User: How does this starting nanobody sit on its target, a Streptomyces tetratricopeptide repeat protein?

Target: MIHAKLGDLTAAEEHLHLALDIHGLDRKRTRAIVLADLGHVQLKRGNSETALATWREFLDCADGVQSVRINDGLTNIAARVTSMPDSRAAAELGERIAARA

Nanobody: QVQLVESGGGLVQPGGSLRLSCAASGITISVAWLGWYRQAPGKQRELVARSYTSGRTRYADSVKGRFTISRDNDKSTVYLQMNSLKPEDTAVYYCNIFNGDLDKGRLFFSWGQGTQVTVSS

A model of the two together, with the target as the first chain:
Amino acid sequence: MIHAKLGDLTAAEEHLHLALDIHGLDRKRTRAIVLADLGHVQLKRGNSETALATWREFLDCADGVQSVRINDGLTNIAARVTSMPDSRAAAELGERIAARA
Amino acid sequence: QVQLVESGGGLVQPGGSLRLSCAASGITISVAWLGWYRQAPGKQRELVARSYTSGRTRYADSVKGRFTISRDNDKSTVYLQMNSLKPEDTAVYYCNIFNGDLDKGRLFFSWGQGTQVTVSS
Repeated sequence: MIHAKLGDLTAAEEHLHLALDIHGLDRKRTRAIVLADLGHVQLKRGNSETALATWREFLDCADGVQSVRINDGLTNIAARVTSMPDSRAAAELGERIAARA
Repeated sequence: QVQLVESGGGLVQPGGSLRLSCAASGITISVAWLGWYRQAPGKQRELVARSYTSGRTRYADSVKGRFTISRDNDKSTVYLQMNSLKPEDTAVYYCNIFNGDLDKGRLFFSWGQGTQVTVSS
């Protein structure tokens, strides 16, 4: 779901933070999609710990929400988490994704 | 297309051992998280063991010290060695692959058909 160019990651992150401000708690599906995208941008910027924290928030926000876009987000996050260097945070996030499936 | 085929289940007495095998096709298991789950009648499916790509493993508390997950990447096979079996281990055991193969459009989560393990006198 990320449309930002790789070379403009700072602007992409700023836009995603603004989207989170607009799509607060009353739009759980939209907020979750933004969080998934934000985590991918943070990872591309080299901020893997921040990305994992953002994706934990994605999972909290997506709890109980059924949508194709949420499932796409889960698939993309799973691919990144399983390819990351082994860490407790990545393993725990991946296990939360696996438990939801 | 991904296919997972479990084998090695059966009837065994308490204290016995079984070795489950899961043959995977249509996917490269060396880059995947592999797992064994089980489901007893009337219960939710639960994670028994996980093998991470790093070589680390994780076990449910109820099976630690008794079960061992292993993999043979060259044979595309994952194993579960089950020792000191108890009646509480009776369940259908499922092999599982967890990873998104985005290049091939695969699901991030694939299941086998299951193999029955029954621990009874």

Reply: It lies across helices near the target's C-terminus. All structures and binding effects here are model predictions, not experimental findings, and numbering is sequential along each chain.

The binder's Trp33 in CDR1 and Phe98 in CDR3 cover a largely nonpolar patch around target Thr82 and Gly94. In CDR2, Arg50 and Tyr52 engage target Glu95, while Ser54 and Arg56 engage target Asp86. This is our working design until a mutant beats it.

User: My colleague thinks G100A with L107P binds more poorly. Is that true?

Reply: Yes, far more poorly, by prediction. In CDR3, Gly100 only grazes target Ala79 and Leu107 has no steady contact, yet the mutant has no reliable pose. Both mutations restrict the backbone, so loop shape may be responsible.

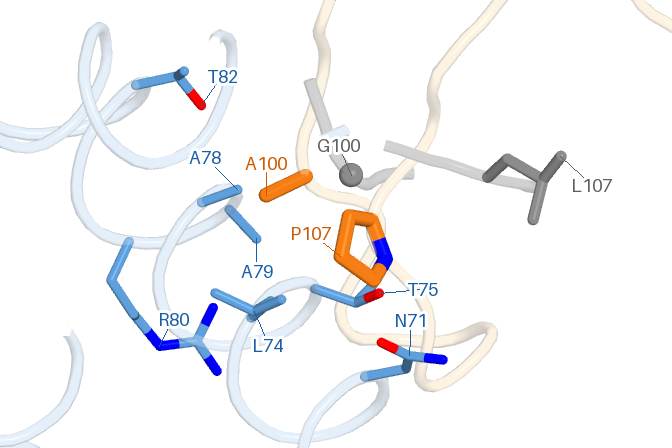
G100A and L107P on the earlier pose near target Thr75, Ala79 and Thr82, with old side chains gray, new ones orange and target residues blue. Throughout, dashed lines are the polar contacts of just the one model drawn; only those that persist from model to model count as bonds in the text.

User: Does N99G with L102F retain less affinity?

Reply: No, it is predicted to hold more. Binder position 99 gives up its hydrogen bond to target Thr82. However, where Leu102 touches only target Ala79, Phe102 also reaches Met1, His40 and Arg80. The broader ring may outweigh the lost bond, though neither mutation is isolated. Both enter the working design.

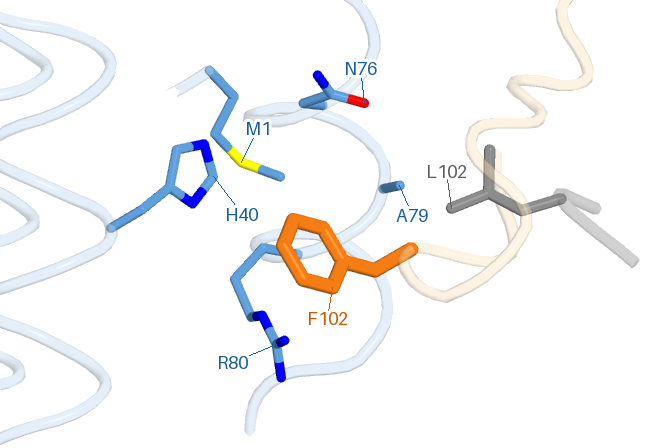
L102F beside target Met1, His40, Ala79 and Arg80.

User: Does L107P alone weaken or strengthen binding?

Reply: It strengthens predicted binding and is carried forward. In the working design, Leu107 now rests on target Thr75 and Ala78. Proline gives up those contacts, but the binder's Gly100 backbone gains a hydrogen bond to target Thr82. Proline may help by setting CDR3's shape.

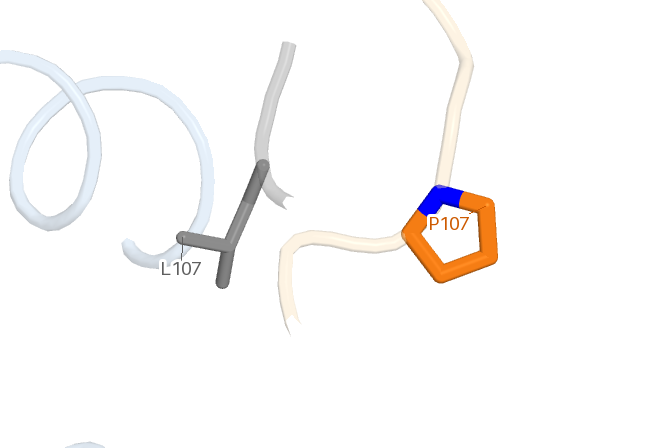
L107P, with no target residue close enough to draw.

User: What is the expected affinity change for F98L with G100A?

Reply: A predicted decrease. The smaller Leu98 still touches target Ala78 and Thr82 but loses Gly94, Ile97 and Ala98, which the ring reaches. Binder Ala100 touches target Ala79 and loses the backbone bond to Thr82. Either loss could matter.

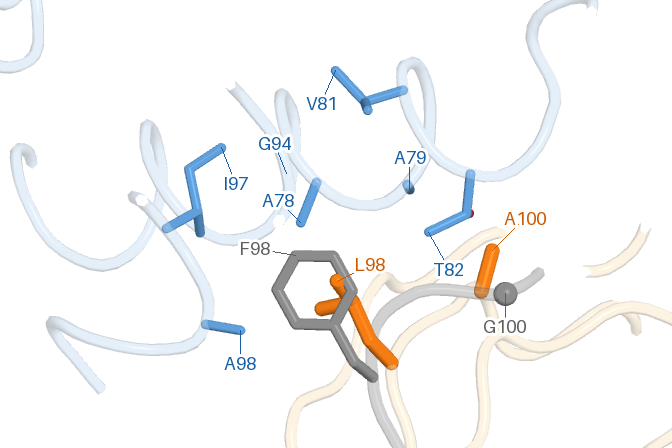
F98L and G100A among target Ala78, Ala79, Thr82 and Ile97.

User: Were the binder to carry R50I and Y52F, how would it fare?

Reply: Likely far worse than the working design, with no dependable pose. Isoleucine cannot form Arg50's salt bridge to target Glu95, and phenylalanine lacks the hydroxyl Tyr52 bonds to it. That carboxylate plausibly needs polar partners.

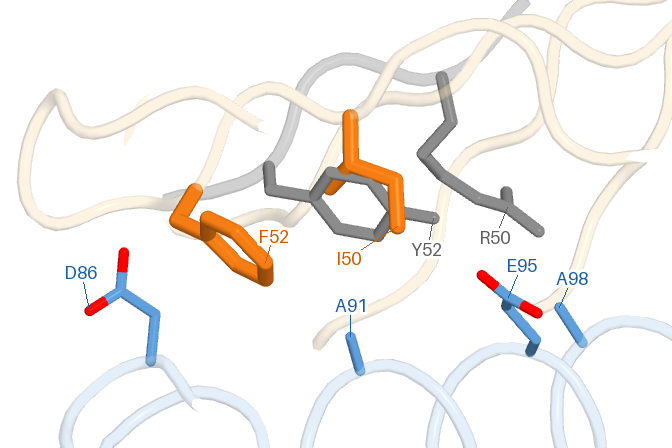
R50I and Y52F around target Glu95.

User: Do G99A and F109N make the binder stickier?

Reply: No, it is predicted to be about equally sticky, so neither is kept. Binder Ala99, like glycine, just brushes target Thr82. Asn109 keeps Phe109's contacts with target Ala98 and Ala101 and hydrogen-bonds to the Ala98 backbone, suggesting a ring is dispensable there.

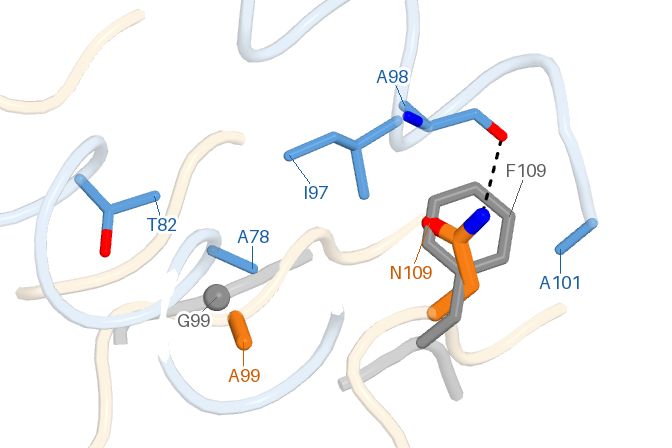
G99A and F109N with target Thr82, Ala98 and Ala101.

User: Is my colleague right that G105N binds more poorly?

Reply: No, predicted binding is comparable, and the working design stands. Neither residue at this CDR3 position touches the target steadily, and contacts elsewhere merely reshuffle.

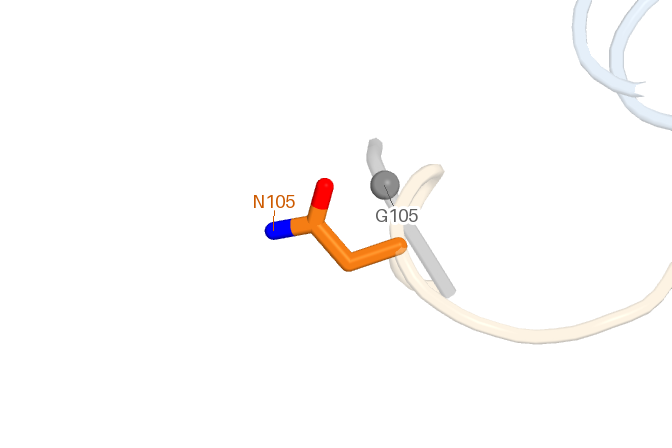
G105N, with no target residue in range.

User: Does Y52F with F108I retain less affinity?

Reply: Yes, far less is predicted, and no convincing pose emerges. Binder position 52 again loses its hydroxyl for target Glu95. Phe108 spans target Leu74, Thr75, Ala78 and Ile97, a patch the shorter isoleucine may fail to cover. Their effects cannot be separated.

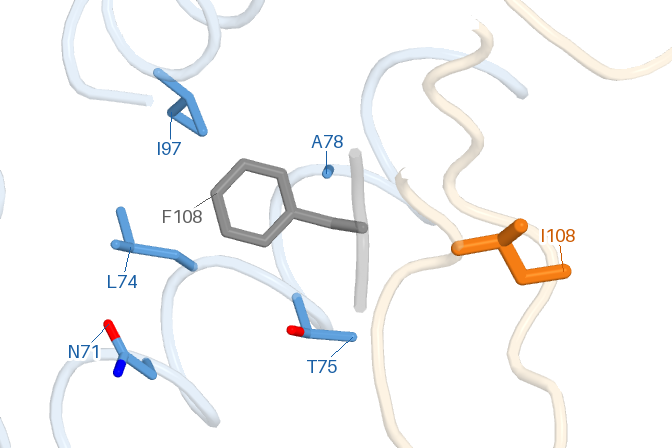
F108I on the earlier pose, facing target Leu74, Thr75, Ala78 and Ile97.

User: Do S54I and F108V weaken or strengthen binding?

Reply: They greatly weaken it in the prediction. Binder Ile54 keeps serine's contact with target Pro85 and adds Asp86, though it cannot hydrogen-bond to that carboxylate. Val108 only skims target Thr75 and Ala78, losing Leu74 and Ile97. That lost nonpolar contact is a plausible cause.

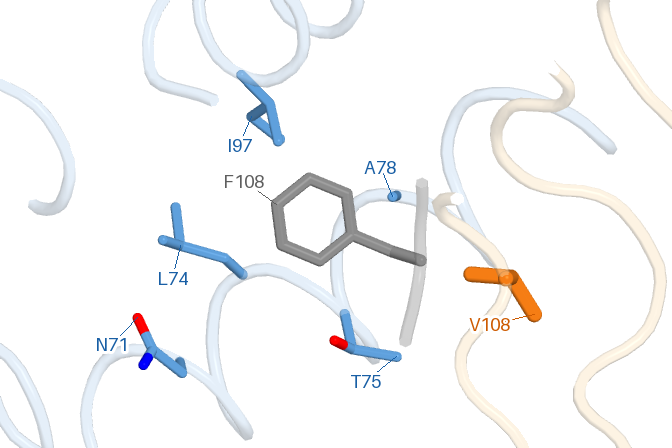
F108V opposite target Leu74, Thr75, Ala78 and Ile97.

User: What change is expected from S54V with G99N?

Reply: A large predicted decrease, with no settled pose. Valine removes binder Ser54's hydroxyl beside target Pro85, and asparagine adds bulk where Gly99 grazes target Ala78 and Thr82. The starting design accommodates Asn99, so any crowding would depend on the altered loop.

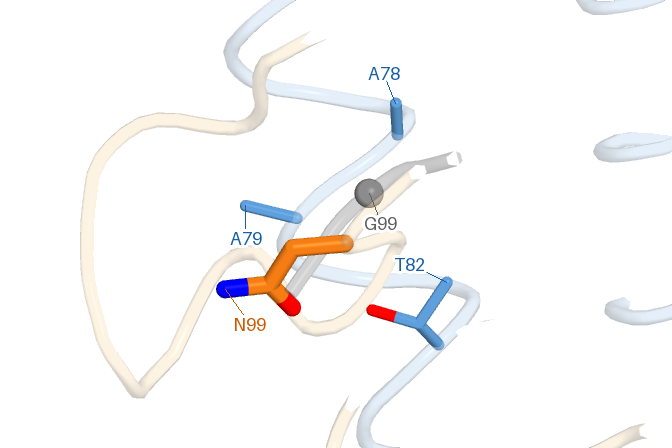
G99N on the earlier pose near target Ala78, Ala79 and Thr82.

User: How would a mutant with W33F and Y52W fare?

Reply: Likely much worse, as the model cannot place it confidently. Phenylalanine offers less surface than binder Trp33, which covers target Thr82, Ala91, Gly94 and Glu95. Tryptophan at 52 is bulkier and lacks the hydroxyl that meets Glu95. Aromatic rings may not be interchangeable here.

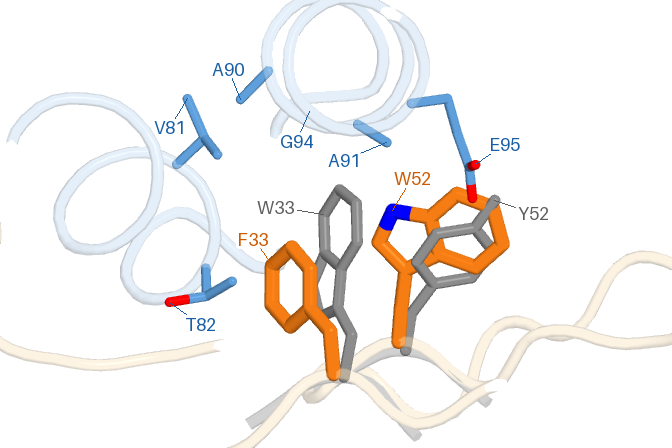
W33F and Y52W on the earlier pose, by target Thr82, Ala91, Gly94 and Glu95.

User: Does Y52N make the binder stickier?

Reply: No, it is predicted to be far less sticky, with no reliable pose. This single mutation isolates binder Tyr52, which both leans on and hydrogen-bonds to target Glu95. Asparagine is polar but short, so the position probably needs tyrosine's reach and ring too.

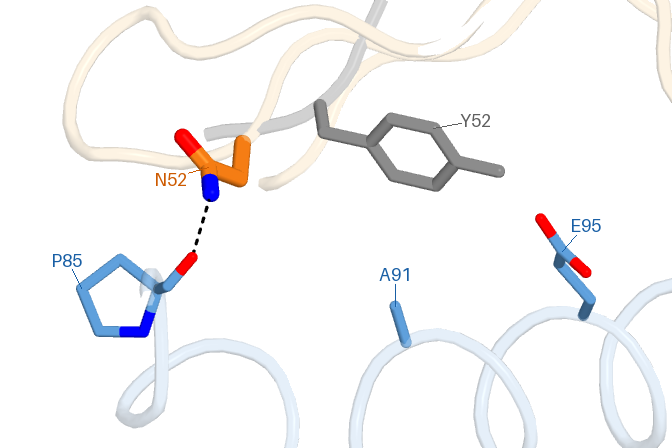
Y52N near target Pro85, Ala91 and Glu95.

User: My colleague expects R56W with F108Y to bind more poorly. Does it?

Reply: Yes, the prediction agrees. Binder Trp56 removes a like-charge approach to target Arg88 and rests on Asp86 and Ala91, while Tyr108 keeps phenylalanine's contacts. The drop is not obvious from these, although tryptophan cannot form the salt bridge to Asp86 that arginine makes in the starting design.

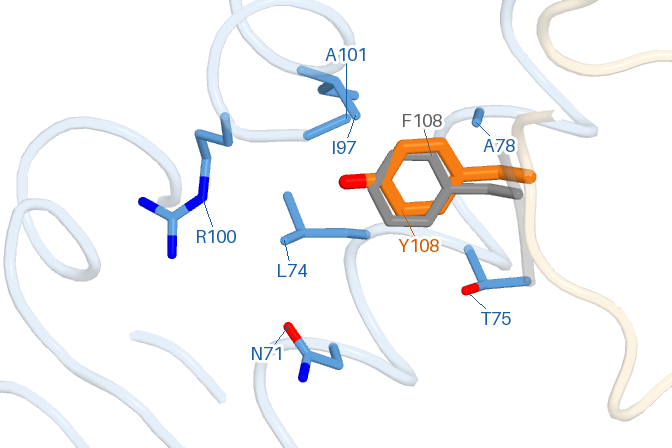
F108Y against target Leu74, Thr75, Ala78 and Ile97.

User: Does R58Y with F98T retain less affinity?

Reply: Yes, much less by prediction, and the pose becomes uncertain. Binder Arg58 is only at the fringe of target Glu95, whereas Phe98 covers Ala78, Thr82, Gly94, Ile97 and Ala98. Putting a small polar threonine on that patch seems the likelier cause.

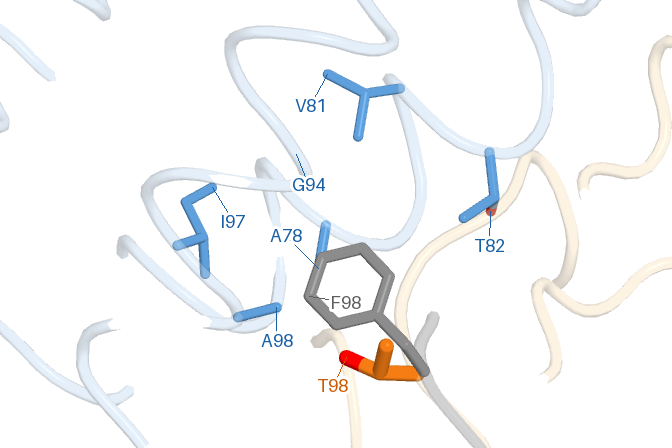
F98T on the earlier pose, amid target Ala78, Thr82, Gly94 and Ile97.

User: Do F108Y and F109N weaken or strengthen binding?

Reply: They strengthen predicted binding, and both join the working design. Tyr108 holds target Leu74, Thr75 and Ile97, though no longer Ala78. Asn109 loses target Ala101 but hydrogen-bonds to the Ala98 backbone, and binder Ser54 regains a bond to target Asp86. Keeping one ring while adding a polar contact may suit this helix end. Neither mutation gives a gain with its earlier partner, so the credit belongs to the pair.

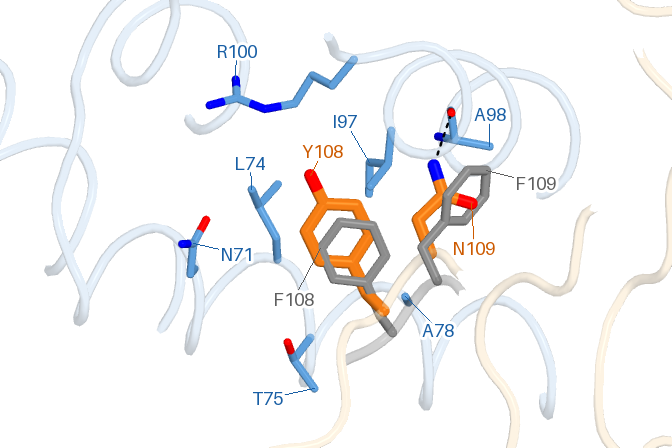
F108Y and F109N beside target Leu74, Thr75, Ile97 and Ala98.

User: What affinity change is expected for A32G with G105N?

Reply: None to speak of is predicted, so neither is adopted. Binder positions 32 and 105 lack steady target contacts before and after, which probably explains it.

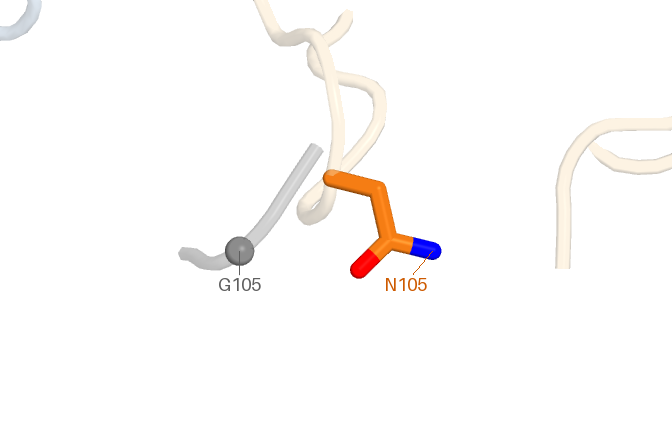
G105N, with no target residue near enough to show.

User: How would the binder fare with G100A alone?

Reply: Likely far worse than the working design. Ala100 presses on target Ala78 and Ala79, and the backbone bond to Thr82 disappears. The pose shifts: binder residues 105 and 106 gain backbone bonds to target Thr75, but Tyr52 and Ser54 lose their bonds to target Glu95 and Asp86. There seems to be no room for even a methyl, which may also explain the earlier mutants containing G100A.

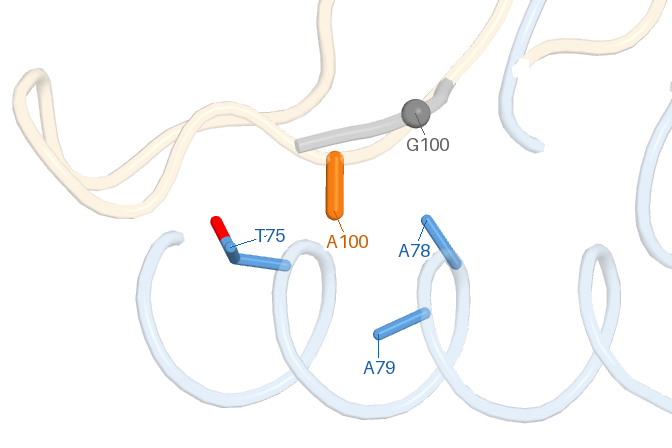
G100A near target Thr75, Ala78 and Ala79.

User: Which design is best overall?

Reply: The one carrying N99G, L102F, L107P, F108Y and F109N, all in CDR3. It is predicted to bind far better than the start, with moderate confidence in the interface.

Its sequence: QVQLVESGGGLVQPGGSLRLSCAASGITISVAWLGWYRQAPGKQRELVARSYTSGRTRYADSVKGRFTISRDNDKSTVYLQMNSLKPEDTAVYYCNIFGGDFDKGRPYNSWGQGTQVTVSS

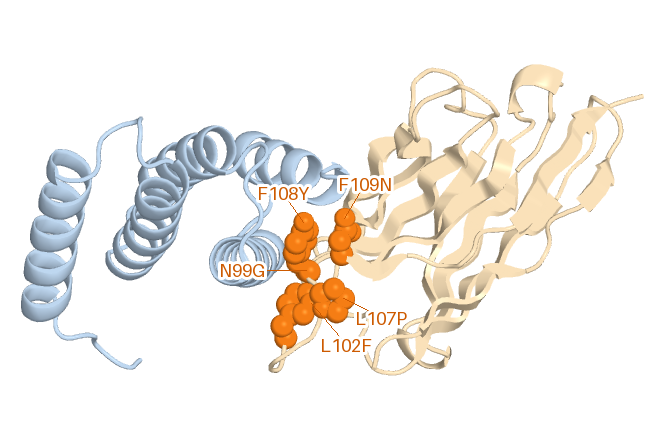
The final complex, with the target pale blue, the binder pale orange and side chains that differ from the start as orange spheres.

User: What does this target want from a binder?

Reply: The predictions favor broad aromatic side chains on its helical face: binder Trp33 and Phe98 around target Thr82 and Gly94, Phe102 by Ala79, and Tyr108 on Leu74 and Ile97. They favor polar partners for its acidic residues, with binder Arg50 and Tyr52 at Glu95, and Ser54 and Arg56 at Asp86. In CDR3, they also favor a small residue at 99, glycine at 100, proline at 107, and Asn109 alongside Tyr108.

The clearest mutations to avoid, each seen alone, are G100A and Y52N. Paired mutations also argue against shrinking the rings at 33, 98 or 108, or making positions 50, 54 or 56 nonpolar.